The nanobody covered a surface of loops and short helical stretches on its target, a GIY-YIG domain-containing protein from Pseudomonadota. Aromatic and aliphatic side chains lay there among charged and polar ones.

The target sequence was: MPLDYVVYKLTFPNGKIYVGKDIGAQGHSLRYFGSWDNELVQKDFSDEQLRDFSIRKEIIFESKSKTEVSKKEGELILQLRSNVPSIGYNMTHRSQLSN

The starting nanobody, which served as the first parent sequence, was: EVQLVESGGGLVQPGRSLTLSCAASGFNTLRYPMGWYRQAPGKQRELVAAIFGSVTNYADSVKGRFTISRDNAKNSIYLQMNSLRPEDTALYYCARLNDDGNGDDYFYWGQGTQVTVSS

Predicted structure:
């Protein structure tokens, strides 16, 4: 039975977001949490907050095509600006690495 | 000097339970995403369960059967494995997931503990 591939959005308790994709049923470990910038997350939350911590996950796109999901993930990161540190926790890969 | 030491593996019959432990040193387990992974012979290593703060996540194949938890006082994470099946047979690893991800994972791994589910 084929599993649909997804783009998902995580919303952290402070309102910041992360956009990720899941293109493997049991594949890459980071798809379950995402590859968010944990140095930024660590700075935003105290130990007390982490003990009572929740993240909302929403499926925002589905497709049977890995290519379509990968493209949609990139599009939504830019559209939602989740790679801007004041808005989200996506890596600033496109901006940091181009520097 | 990050160290992760797994224990609790063994040989068990199908349908039984087992608890894996991972003692961590050199960092605070509350502040980093951590997980349990497994690797069966001839297969790729796969995520089983992950924990960050109080948030948990599970592979579909283990949801409802396995539970990840953390004991902050012991700086340890655990994997409670119930209703074990032969397909759960694998070498189980504790890992600290990357903390400055850039599409590439920087993992710290333990040496693994073997779980064998067989009559």
């Amino acid at each position: 039975m084929p599993l649909d591939y997804v783009v998902y959005k995580l919303t952290f308790p402070n309102g910041k977001i992360y956009v990720g994709k899941d293109i493997g049923a049991q594949g890459h470990s980071l798809r379950y949490f995402g590859s968010w910038d944990n140095e930024l997350v660590q700075k935003d939350f105290s130990d007390e907050q982490l003990r009572d911590f929740s993240i909302r996950k929403e499926i925002i796109f589905e497709s049977k095509s890995k290519t379509e999901v990968s493209k949609k993930e990139g599009e939504l990161i830019l559209q939602l600006r989740s790679n801007v540190p004041s808005i989200g926790y996506n890596m600033t890969h496109r901006s940091q690495l181009s520097n | 000097e990050v160290q992760l030491v797994e224990s609790g593996g063994g040989l068990v019959q199908p349908g039984r339970s087992l608890t894996l432990s991972c003692a961590a040193s050199g960092f605070n387990t509350l502040r980093y995403p951590m997980g349990w992974y497994r690797q069966a012979p001839g297969k790729q290593r796969e995520l089983v369960a992950a924990i960050f703060g109080s948030v948990t996540n599970y592979a579909d194949s283990v949801k409802g059967r396995f539970t990840i938890s953390r004991d902050n006082a012991k700086n340890s994470i655990y994997l409670q494995m119930n209703s074990l099946r032969p397909e759960d047979t694998a070498l189980y690893y504790c890992a600290r997931l990357n903390d400055d991800g850039n599409g590439d994972d920087y993992f710290y791994w333990g040496q693994g503990t073997q779980v064998t589910v067989s009559s």

All structures and binding effects were computed with a model rather than measured. Residues were numbered sequentially along each chain, without an antibody numbering scheme.

The first mutant carried V55M in CDR2, which according to the model likely enhanced binding. Valine had made no steady contact with the target, whereas methionine lay against target F33, F53, S54 and I55. Its longer, flexible side chain probably reached a hydrophobic patch that valine could not. The binder also shifted, gaining a hydrogen bond from its Y32 to target Q42 and packing its N57 against target F33. This mutant became the parent sequence.

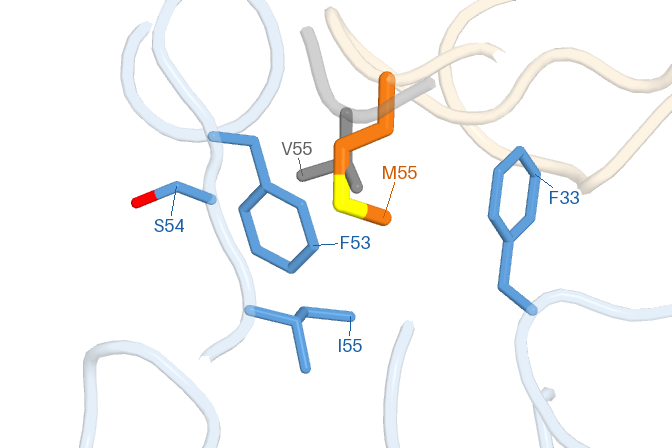
V55M is shown with target F33, F53, S54 and I55, the old side chain in gray, the new in orange and the target residues in blue. Dashes in these pictures mark polar contacts in a single prediction; the text follows the consensus of the predictions, so the two can differ.

Once R31L was introduced into CDR1, the predicted interaction weakened greatly. The arginine had formed a salt bridge with target D47, hydrogen-bonded to the backbone of target Q42 and F45, and rested against target L50, while its own backbone bonded to target N38. Leucine lacked both the charge and the side-chain donors, a likely reason why the model found no reliable placement for the mutant.

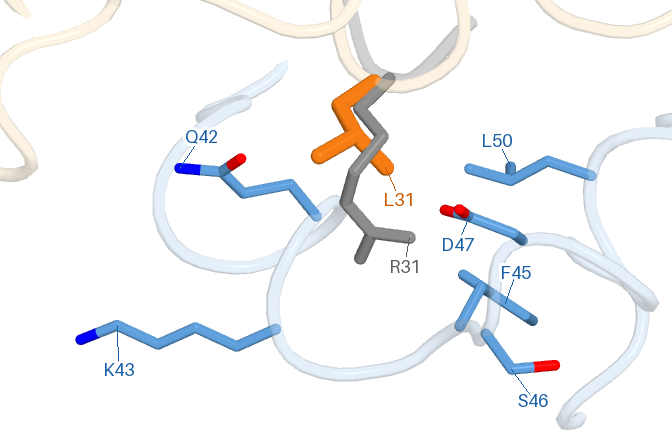
R31L is laid onto the parent's pose near target Q42, F45, D47 and L50.

After S54Y in CDR2, the computed affinity was lower. Serine had shared a backbone-to-backbone hydrogen bond with target L50 and also bonded to the backbone of target F53. Tyrosine exchanged these bonds for packing against target L50 and R51. Although binder D105 gained a hydrogen bond to target S35, the close polar fit of serine appeared to be worth more.

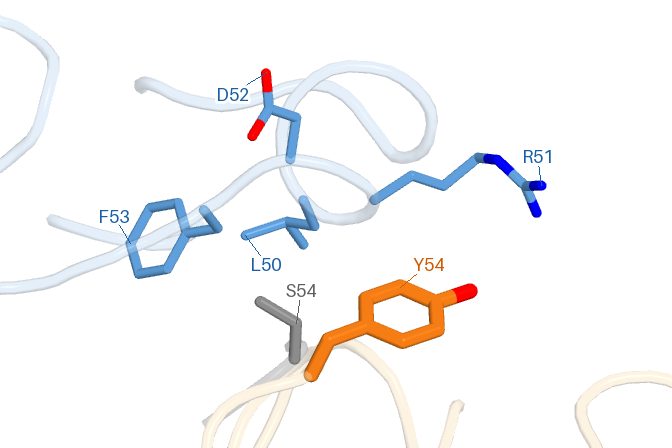
S54Y is shown beside target L50, R51, D52 and F53.

The model's verdict on I51Y in CDR2 was sharply reduced binding. Isoleucine had only grazed target F33, and the mutant could not be positioned with confidence. So light a contact did not explain the loss, though the larger ring may have disturbed the support of the loop.

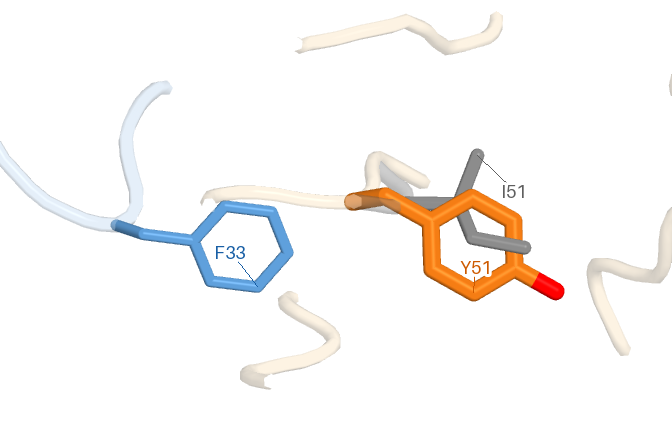
I51Y is overlaid on the parent's pose with target F33.

By the model's account, N57I in CDR2 likely had little effect on binding. Asparagine had already packed against target F33, and isoleucine touched both that ring and target Y32. The added hydrophobic contact brought no evident benefit, and the parent sequence kept N57.

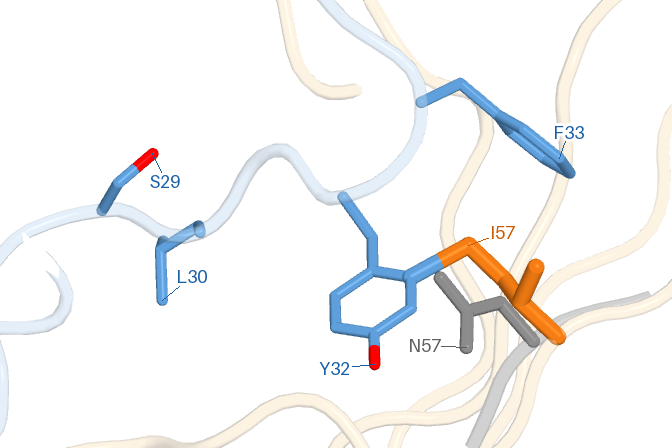
N57I is shown with target S29, L30, Y32 and F33.

When R31Y and P33Y were introduced together into CDR1, the modelled interaction became much weaker. No dependable pose emerged. Tyrosine could not reproduce the salt bridge from binder R31 to target D47, and the other ring replaced a proline that had lightly touched target W36 and N38. Given R31L, losing arginine may have been enough, but the two effects were not separated.

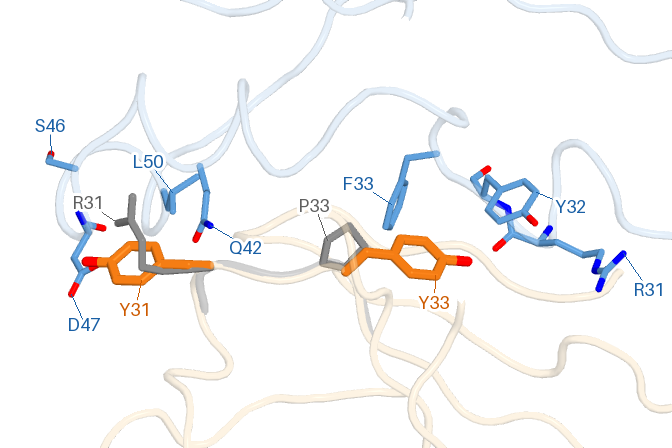
R31Y and P33Y are laid onto the parent's pose near target R31, Y32, F33, Q42, D47 and L50.

After G53M in CDR2, the expected affinity fell. Glycine had just brushed target L50, while methionine reached target F53 and I55 in a shifted pose. New contacts formed, including those from binder Y37 to target L30, but binder L30 lost its packing on target D47, and binder Y32 its hold on target Q42. Accommodating the long side chain seemed to cost more than it returned.

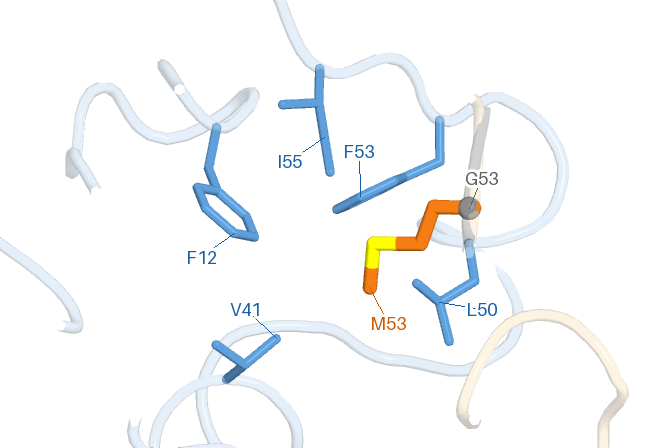
G53M is shown with target V41, L50, F53 and I55, the old binder laid onto the new pose.

For G53K, the computed verdict was greatly reduced binding. In place of glycine's light contact with target L50, there was no trustworthy pose to examine. Lysine plausibly added the cost of burying a charge to that of fitting a long side chain.

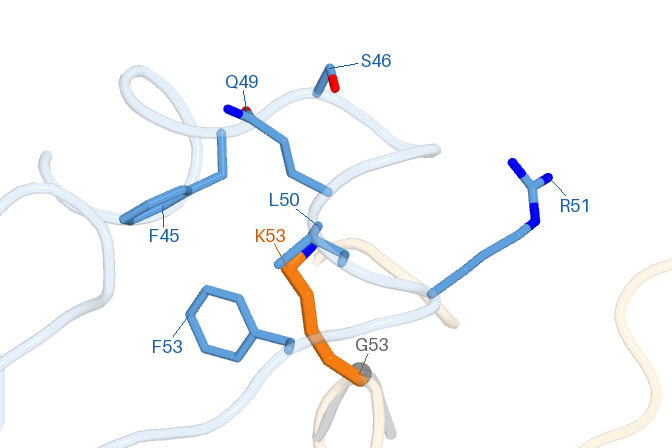
G53K is overlaid on the parent's pose near target F45, L50, R51 and F53.

The model indicated that M55R likely diminished binding severely. Methionine had lain against target F33, F53, S54 and I55, whereas the arginine mutant had no convincing placement. Taken with valine, this suggested that the patch called for both reach and nonpolar character.

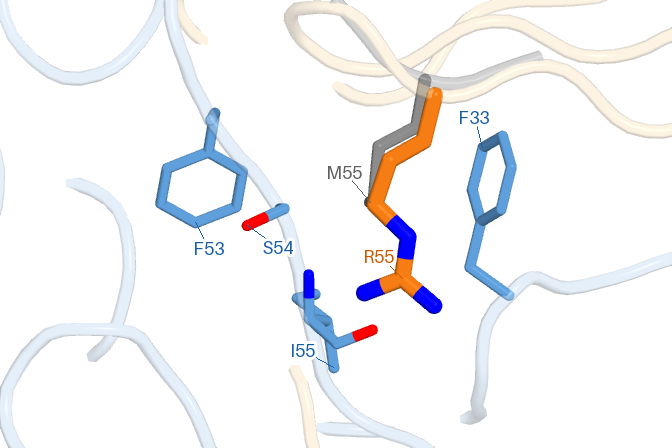
M55R is laid onto the parent's pose with target F33, F53, S54 and I55.

With N57M in place, the predicted interaction persisted essentially unaltered. Methionine kept asparagine's contact with target F33 and added target L30 and Y32. As with isoleucine, broader contact did not amount to an advantage, and the change was not kept.

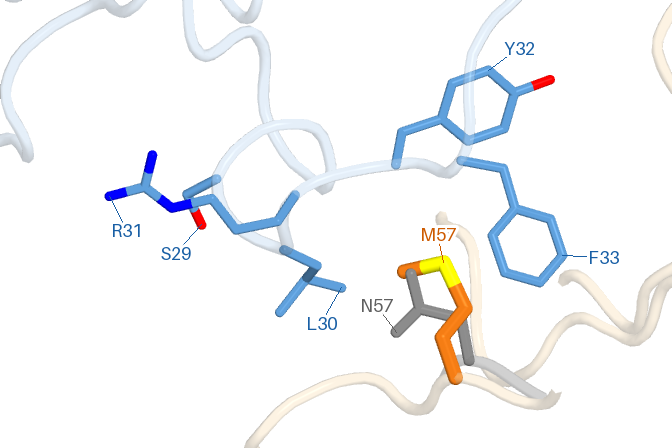
N57M is shown beside target L30, Y32 and F33.

After N28S in CDR1, the modelled affinity was about the same. Asparagine had made only glancing contact with target D47, and serine made no lasting contact, so there was apparently little to lose. The parent sequence retained N28.

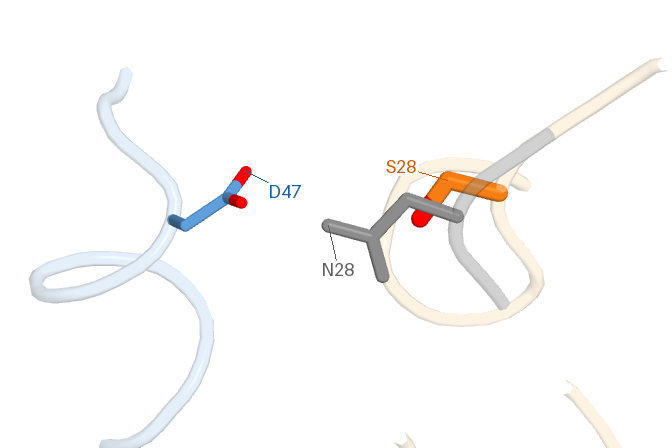
N28S is shown with target D47.

The prediction for D105E in CDR3 was roughly unchanged binding. Aspartate had no stable partner on the target, and the longer glutamate only skimmed target S35, while binder Y32 lost its packing against target Q42. This change, which preserved the charge, was not carried forward.

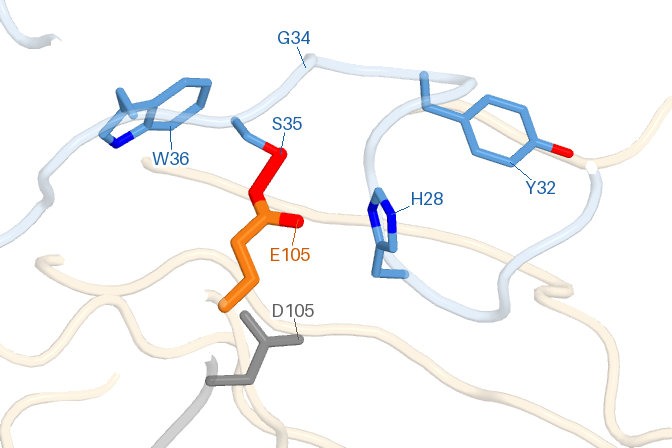
D105E is shown near target Y32, G34, S35 and W36.

Judging from the model, R31I in CDR1 together with F107S in CDR3 likely diminished binding greatly. The mutant could not be placed reliably. Isoleucine offered none of arginine's side-chain bonds to target Q42, F45 and D47, consistent with the other replacements there. Binder F107 had no steady target contact, but an indirect effect of its loss could not be excluded.

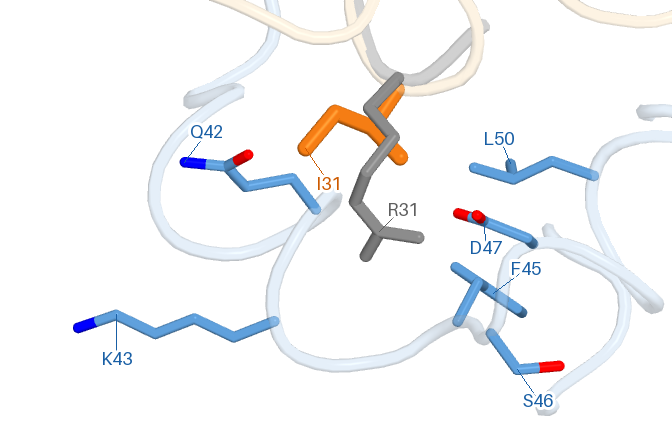
R31I is overlaid on the parent's pose near target Q42, F45, D47 and L50.

Once G53A in CDR2 and D100R in CDR3 were introduced, the computed interaction strengthened. Alanine packed against target L50 and F53, where glycine had scarcely reached L50, so a methyl group may have fitted a space too small for methionine or lysine. At binder position 100, faint contacts with target S35, D37 and M91 gave way to faint ones with W36 and D37, and arginine may have relieved repulsion from that target aspartate. Binder Y32 lost its hydrogen bond and packing with target Q42. Neither change could be credited alone, and both entered the parent sequence.

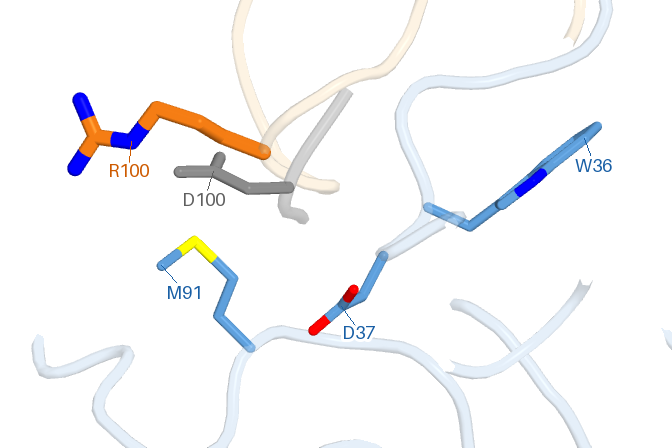
D100R is shown with target W36, D37 and M91.

After S54N in CDR2, the predicted affinity was lower. Serine had bonded to the backbone of target L50 and F53 and packed against target R51, but asparagine merely grazed F53. The pose moved, separating binder F52 from target V41 and binder M55 from target S54, although binder N28 gained a hydrogen bond to target D47. Since tyrosine and asparagine could both form hydrogen bonds, serine's advantage probably lay in its small size.

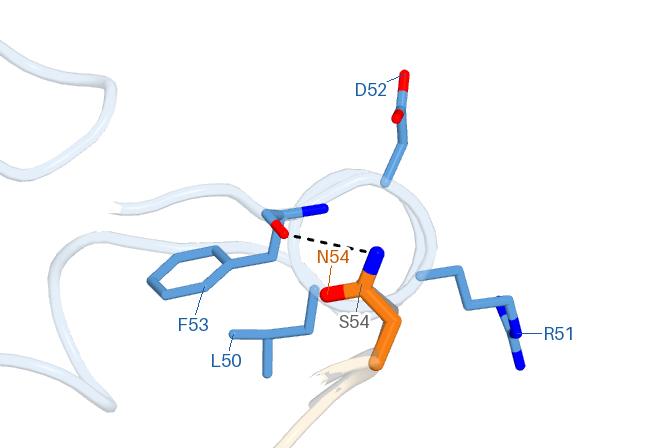
S54N is shown beside target L50, R51, D52 and F53.

The model's verdict on L97R in CDR3 was improved binding. Arginine preserved leucine's packing against target Y32 and added a hydrogen bond to target S35. Binder G101 also gained backbone-to-backbone hydrogen bonds with target S35 and M91. The aliphatic stem of arginine presumably stood in for leucine while its polar tip helped settle the loop, and the change was kept.

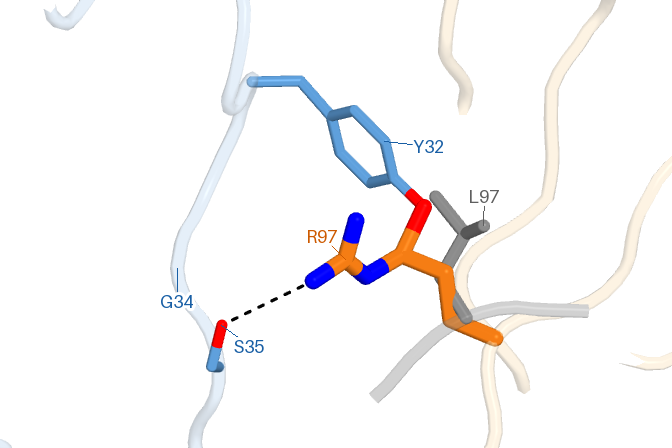
L97R is shown with target Y32, G34 and S35.

The best design overall combined G53A, V55M, L97R and D100R. It had a confidently modelled interface and was predicted to bind far better than the starting nanobody.

Its sequence was: EVQLVESGGGLVQPGRSLTLSCAASGFNTLRYPMGWYRQAPGKQRELVAAIFASMTNYADSVKGRFTISRDNAKNSIYLQMNSLRPEDTALYYCARRNDRGNGDDYFYWGQGTQVTVSS

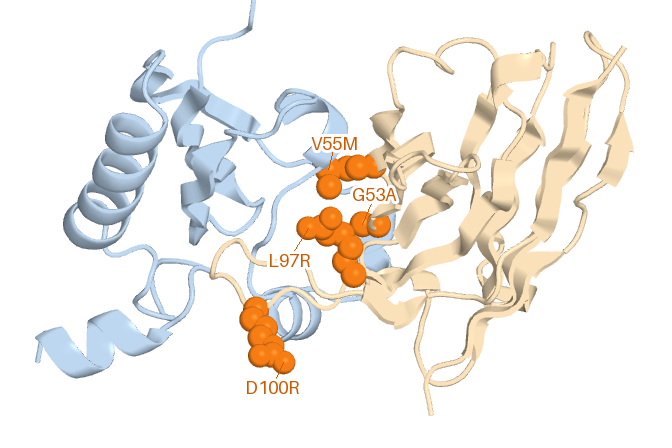
The final complex is shown with the target in pale blue, the binder in pale orange and the side chains that differ from the start as orange spheres.

Against this target, the predictions favored a binder that engaged through all three loops. In CDR1 they favored arginine at position 31, pairing with target D47 and bonding to the nearby backbone. In CDR2 they favored a small residue at 53, serine at 54 against the target backbone, and a long nonpolar side chain at 55, which joined binder F52 on target F33 and F53. In CDR3 they favored arginine at 97, combining packing on target Y32 with a hydrogen bond to target S35, while the backbone of binder G101 bonded to target S35 and M91. Alanine at 53 and arginine at 100 were supported only as a pair.

The predictions argued against replacing binder R31, or placing tyrosine at 51, a long side chain at 53, a larger residue at 54 or a positive charge at 55. The changes tried at 28, 57 and 105 made little predicted difference, even where they added contacts.